User: The target is the bacterial transcriptional repressor SdpR.

Target sequence: MALHEILDAVADDNRRKIMIKLKGGKINSGDLAKELNMTPQALSYHLAKLKKADLIYETRYKNYIYYELNLSVLDEVIIWFKGIQGEEK

Starting minibinder: SPEEERRAFIRATVAVARKILRENRGYDPEEASRLERVVSRAEASGDEEKVKYALLAVVAWELRVSDDQ

Co-folded model of the target and the binder:
Amino acid sequence: MALHEILDAVADDNRRKIMIKLKGGKINSGDLAKELNMTPQALSYHLAKLKKADLIYETRYKNYIYYELNLSVLDEVIIWFKGIQGEEK
Amino acid sequence: SPEEERRAFIRATVAVARKILRENRGYDPEEASRLERVVSRAEASGDEEKVKYALLAVVAWELRVSDDQ
């Protein structure tokens, strides 16, 4: 079950801040590091944890790598807890 | 011991949930108060699984309220 990986990923303050930033749309790694005041190495570590939990995924566009929330995983968590589908539409 | 490890896990997980609620309460104080009761009931139950799901509910709420739409 991926629940353990999801819990591990979201327990860290920095990883939750990354997720909040990504709510507004996809962001490239350089901009994300700047907005969060992280080194590229620290950001890479946190992104790897979030990717392992399937909470984000990356998209390549031109010479940049962008990250965005995996809304289907978040929807599963919300649906499970509240039993609602309609709030997100 | 396994029991002490379970209790330590519960305490740490509840602490994360309560921190999130305290930091974001201003967005929706009424729901924050409801979630605080959910977290407290889960902690009192001693049930690791209930505590895990309480944290997920709080995180899902945080994501909904942190970027006011």
């Amino acid at each position: 079950m991926a629940l353990h990986e999801i819990l591990d990923a979201v327990a860290d303050d920095n990883r939750r801040k990354i997720m909040i930033k990504l709510k507004g749309g996809k962001i490239n790694s350089g901009d994300l590091a700047k907005e969060l005041n992280m080194t590229p190495q620290a950001l890479s570590y946190h992104l790897a944890k979030l990717k392992k939990a399937d909470l984000i995924y990356e998209t390549r566009y031109k010479n940049y790598i962008y990250y965005e929330l995996n809304l289907s995983v978040l929807d599963e968590v919300i649906i499970w807890f509240k039993g609602i589908q309609g709030e997100e539409k | 011991s396994p029991e002490e490890e379970r209790r330590a896990f519960i305490r740490a997980t509840v602490a994360v949930a309560r921190k999130i609620l305290r930091e974001n309460r201003g967005y929706d104080p009424e729901e924050a108060s409801r979630l605080e009761r959910v977290v407290s009931r889960a902690e009192a139950s001693g049930d690791e699984e209930k505590v895990k799901y309480a944290l997920l509910a709080v995180v899902a709420w945080e994501l909904r309220v942190s970027d006011d739409q």

Model: Every structure and binding outcome here comes from computation, not measurement.

User: The first round is Y53->K/S66->A. Binder Y53, in helix 3, rests against target L3 and W80, and loop residue S66 touches target I20. Evaluate how the pair compares with the starting design.

Model: It probably matches the start, which remains the parent, meaning the best design so far. K53 keeps target W80 but loses L3, A66 only grazes target I20 and K23, and binder L63 loses target L74. Neither original side chain seems essential in this pose, though the replacements could offset each other.

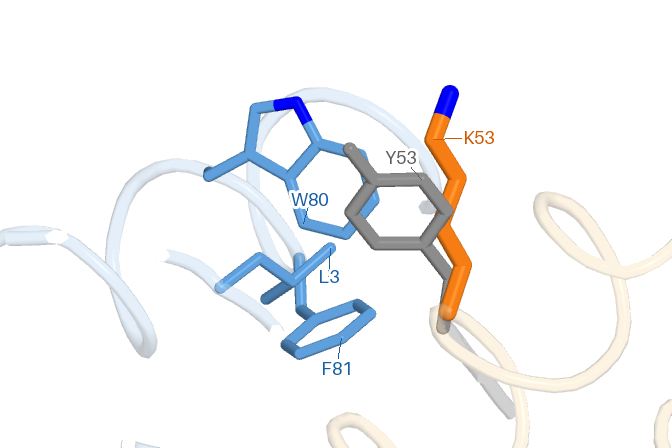
Y53->K is shown with target L3, W80 and F81, the old side chain in gray, the new one in orange and the target residues in blue. Dashes in these pictures mark polar contacts in a single prediction; a bond that most other predictions lack is treated as absent in the text.

User: Binder I20, in helix 1, lies against target R16. What is the expected outcome of I20->R?

Model: Probably diminished binding, so the parent stays. The variant has no reliable pose from which to read contacts. One plausible cause is repulsion, since the replacement puts a positive charge beside target R16.

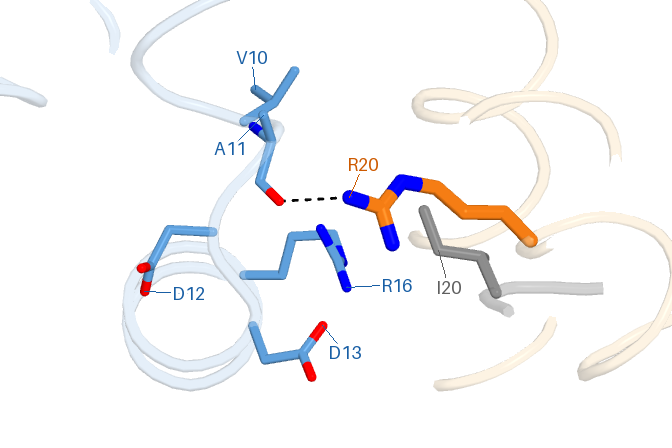
Binder I20->R is shown with target V10, A11, D12, D13 and R16.

User: Can you tell me how binding shifts, if at all, when that same neighbor of target R16 takes a negative charge, I20->D?

Model: It is predicted to shift downward, and again the pose is uncertain. As neither charge helps, the position may need isoleucine's nonpolar bulk against the hydrocarbon part of target R16, which a short, charged aspartate cannot supply.

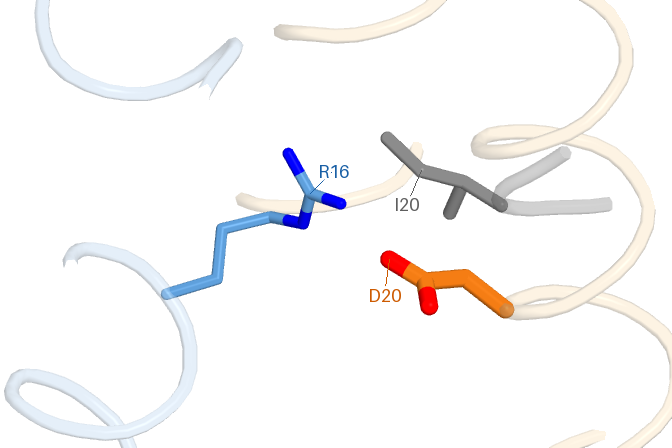
Binder I20->D is shown with target R16.

User: Binder L63, in helix 3, contacts target M19, I20 and L74 and has a backbone hydrogen bond with target K23. Evaluate L63->S against the parent.

Model: It probably underperforms the parent, and L63 stays. No dependable pose emerges, but a small, polar serine would likely leave uncovered the hydrophobic patch that leucine covers.

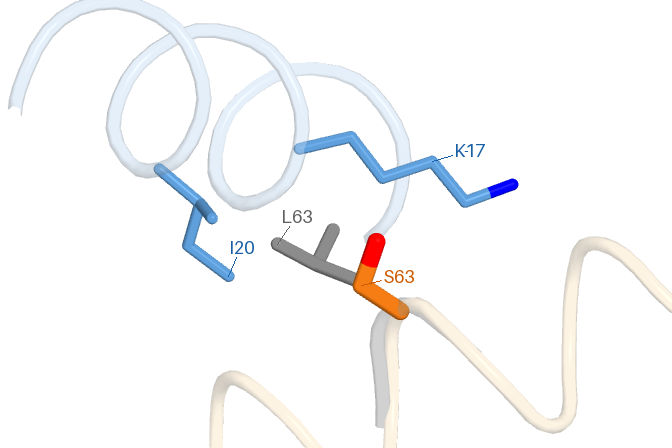
L63->S is shown with target K17 and I20, with the old binder laid onto the new pose.

User: Next is I20->W/L56->D. Binder I20 touches target R16, while L56, in helix 3, sits on target L3 and L7. What outcome is expected?

Model: Probably weaker binding, so neither replacement is kept. The binder cannot be placed with confidence. Burying aspartate among leucines is usually costly, and tryptophan may be too bulky at position 20, but this round cannot separate the two effects.

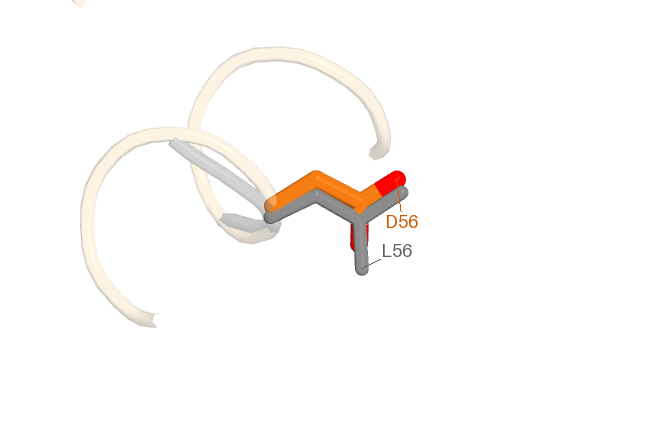
L56->D is shown with the old binder laid onto the new pose and no target residue close enough to draw.

User: Binder A60, in helix 3, only brushes target I78. How does binding shift, if at all, with A60->R?

Model: Predicted binding shifts sharply upward, and this variant becomes the parent. R60 lies along target L74, D75 and I78 and forms a salt bridge with D75. Arginine likely suits this spot because its long stem covers nonpolar residues while its charged tip reaches the acid.

The pose also moves. Binder V16 gains target A11, and binder E49 and K52 gain target F81, while binder A57 loses F81 and binder L63 loses target L74.

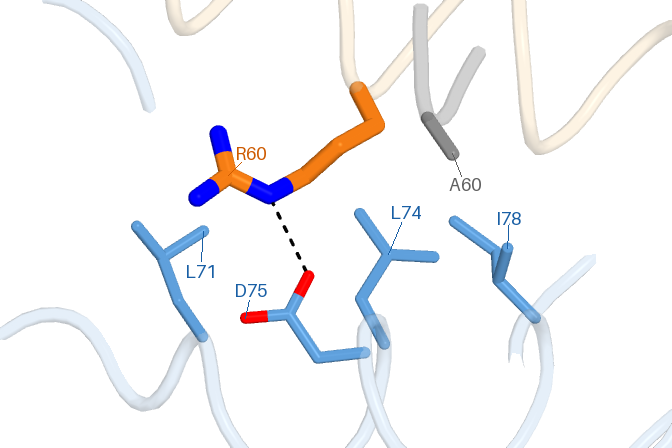
A60->R is shown with target L71, L74, D75 and I78.

User: Binder E62, in helix 3, forms a salt bridge with target R16 and touches target I20. Evaluate E62->G against the new parent.

Model: It probably falls far short of the parent, so E62 stays. The pose is unreliable, but glycine has no side chain to pair with target R16 or cover target I20. Its flexibility may also destabilize the helix.

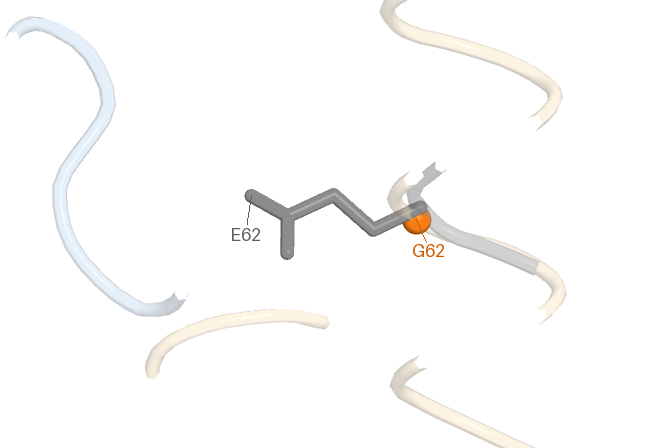
E62->G is shown with the old binder overlaid on the new pose and no target residue within drawing range.

User: In helix 3, binder L55 grazes target L7, and L56 now nestles among target L7, L74, V77, I78 and F81. What is expected from L55->Q/L56->M?

Model: Probably greatly diminished binding, and the pair is dropped. Q55 skims target L7 and A11. M56 gains target I6 and keeps L7, L74 and V77, but loses I78 and F81. Binder R60 also stops packing against target D75. A poorer fit in the hydrophobic pocket is plausible, though this round alone cannot assign it to either replacement.

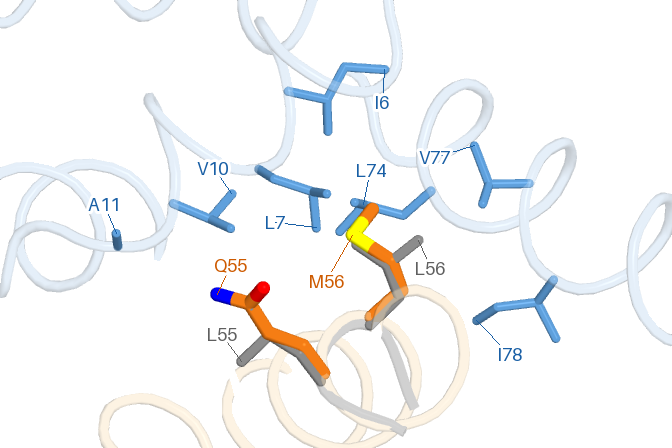
L55->Q/L56->M is shown with target I6, L7, V10, A11, L74, V77 and I78.

User: Binder Y53 leans on target F81 and K82 in the parent. Does binding shift with Y53->H?

Model: It is predicted to shift steeply downward, so Y53 stays. There is no trustworthy pose, but the smaller, more polar histidine ring may cover target F81 and K82 poorly. The earlier tolerance of lysine here, alongside S66->A, belongs to a pose in which this position faces different residues.

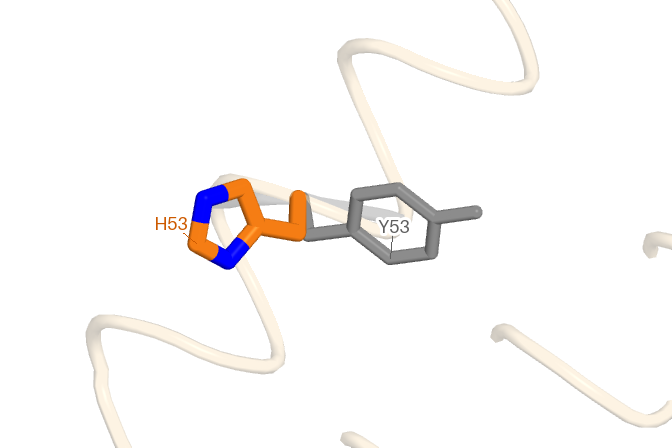
Y53->H is shown with the old binder laid onto the new pose and no target residue near enough to appear.

User: Evaluate L56->M alone, replacing the binder leucine that contacts target L7, L74, V77, I78 and F81.

Model: It probably underperforms the parent by a wide margin and is not kept. The pose moves, leaving M56 against target I6 and V77. Binder L55 gains target L7, but binder E49 and K52 lose target F81, and binder Y53 loses target K82. Methionine is thus enough for a large predicted loss without L55->Q. Since it is also hydrophobic, the pocket seems to select for leucine's branched shape.

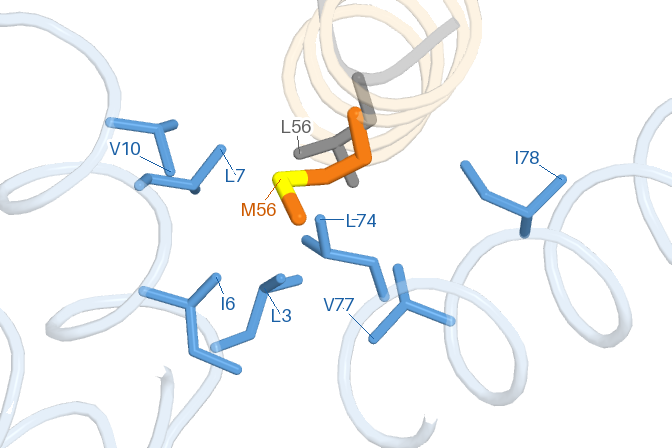
L56->M is shown with target L3, I6, L7, V10, L74, V77 and I78.

User: Binder F9, in helix 1, has no stable target contact, and L56 occupies that same pocket. What is the expected outcome of F9->N/L56->V?

Model: Probably diminished binding, so the parent stands. N9 makes no stable contact either. V56 keeps target L74, V77 and I78 but loses L7 and F81. Binder R60 gains target L71, while binder V16 loses target A11 and binder E49 and K52 lose target F81. Valine may be too short to span the pocket, although F9->N could also affect the binder's fold.

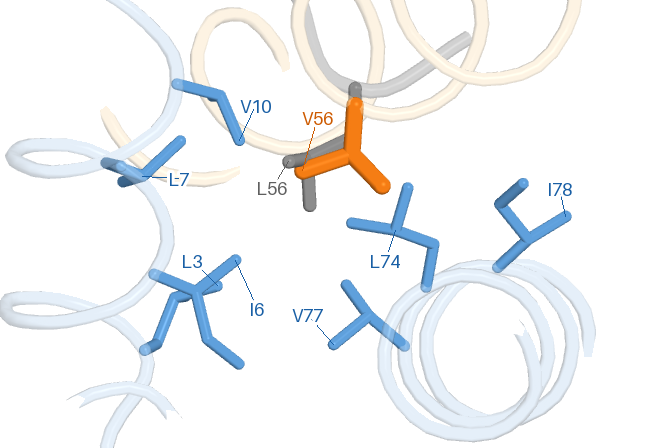
L56->V is shown with target L3, I6, L7, V10, L74, V77 and I78.

User: Binder S66, in the loop after helix 3, touches target I20. Can you tell me how binding shifts, if at all, with S66->V?

Model: It shifts upward in the prediction, and V66 joins R60 in the parent. V66 keeps the contact with target I20 and adds a backbone hydrogen bond with target K23. Binder D68 now meets target K21 and forms a salt bridge with it. Valine's nonpolar branches likely suit target I20 better, which may settle the loop against the target.

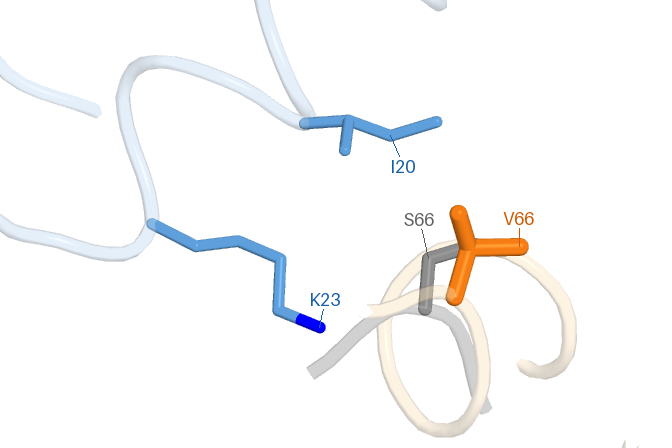
S66->V is shown with target I20 and K23.

User: Binder D47 is a loop residue with no lasting target contact. Evaluate how D47->N affects the binder.

Model: It probably matches the parent, which stays as it is. N47 also makes no lasting contact, so this charge appears to matter little to the interface.

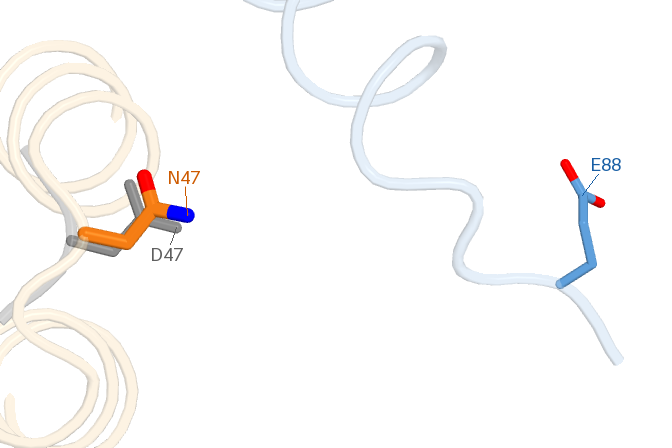
D47->N is shown with target E88.

User: Binder R60 contacts target L74, D75 and I78, with a salt bridge to D75. What is expected from R60->A?

Model: Probably much weaker binding, so R60 is retained. A60 has no consistent contact, and the pose moves. Binder Y53 leaves target F81 and K82 for L3 and W80, its partners in the starting design. Binder V16 loses target A11, and binder L35 picks up target F81. This suggests that arginine helps set the orientation of the whole binder.

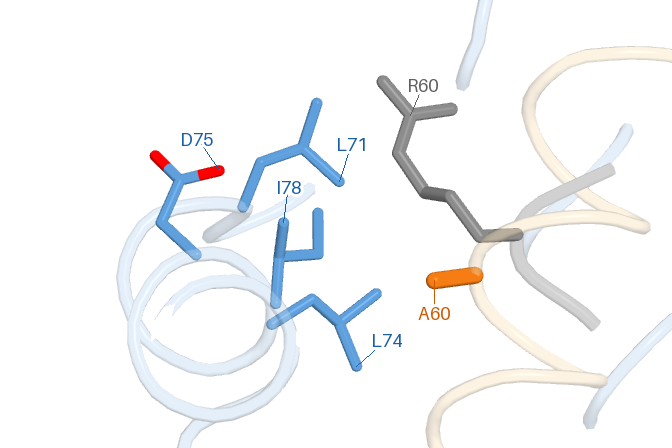
R60->A is shown with target L71, L74, D75 and I78.

User: Binder E62 still pairs with target R16 and rests on target I20. How does binding shift, if at all, with E62->W?

Model: Modelled binding shifts far downward, and the parent is unchanged. The placement is too uncertain to give contacts. Tryptophan offers plenty of surface but no negative charge, so bulk apparently cannot stand in for the salt bridge.

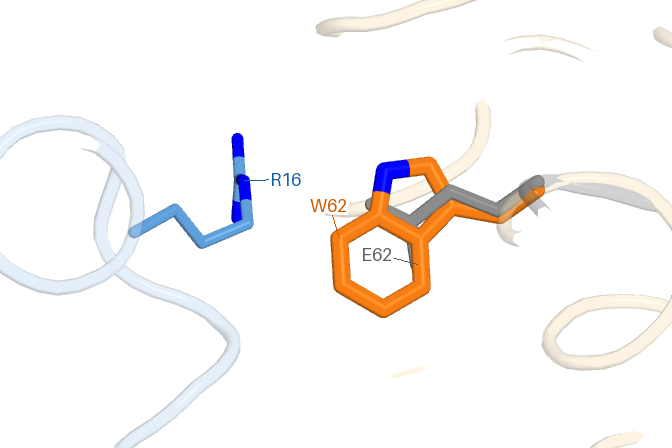
E62->W is shown with target R16, with the old binder overlaid on the new pose.

User: Evaluate E62->L, which puts leucine in place of that same partner of target R16 and I20.

Model: It probably does far worse than the parent, again without a reliable pose, and E62 stays. Leucine favors helices and is close to glutamate in size. With glycine, tryptophan and leucine all faring badly, the missing charge opposite target R16 is the likeliest shared cause.

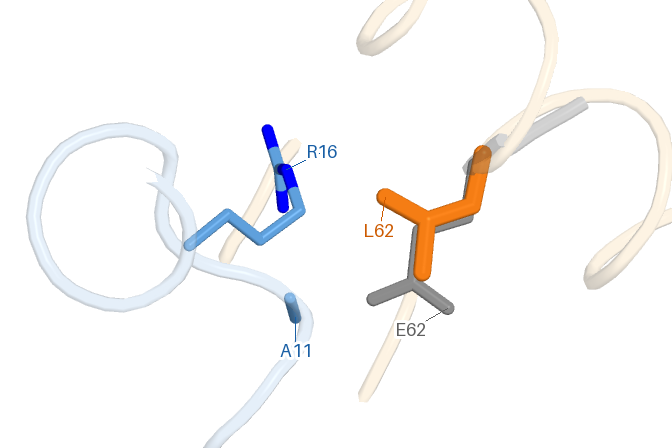
E62->L is shown with target A11 and R16, with the old binder laid onto the new pose.

User: Binder A57, in helix 3, has no stable target contact in the parent, while loop residue D68 touches target K21 and forms a salt bridge with it. What is the expected outcome of A57->L/D68->S?

Model: Probably improved binding, and both replacements are kept. L57 lightly brushes target I78, and S68 rests against target K23, giving up the salt bridge. These contacts do not clearly explain the gain, and neither replacement can be credited alone.

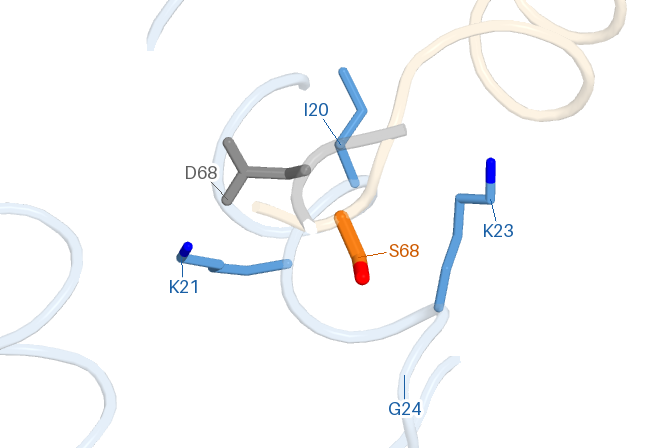
D68->S is shown with target I20, K21, K23 and G24.

User: Which design is best overall?

Model: The one carrying A57->L/A60->R/S66->V/D68->S. It is predicted to bind far better than the start, with a confidently modelled interface.

Final sequence: SPEEERRAFIRATVAVARKILRENRGYDPEEASRLERVVSRAEASGDEEKVKYALLLVVRWELRVVDSQ

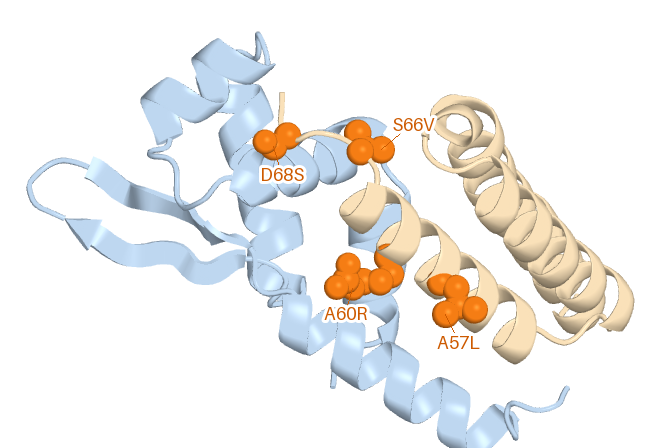
The final complex is shown with the target in pale blue, the binder in pale orange and the side chains that differ from the start as orange spheres.

User: What does this target want from a binder?

Model: The predictions favor a helix that lays nonpolar side chains on the target's helices, flanked by matched charges. Binder position 56 favors leucine against target L7, I78 and F81, and position 63 favors leucine against target M19 and I20. Between them, binder V59 covers target V10 and R16, while binder Y53 sets its aromatic ring against target F81, K82 and Q85.

The key charges appear to be binder R60, facing target D75, and binder E62, facing target R16. From helix 1, binder I20 adds nonpolar contact with target R16, and binder K19, never varied here, pairs with target D13. In the loop, valine is favored at binder position 66, whereas the salt bridge from position 68 seems dispensable.

The predictions argue against a charge at binder position 20, histidine at 53, alanine at 60, an uncharged residue at 62 and serine at 63. At position 56 they disfavor even methionine, so a side chain there likely needs the right shape as well as a nonpolar surface.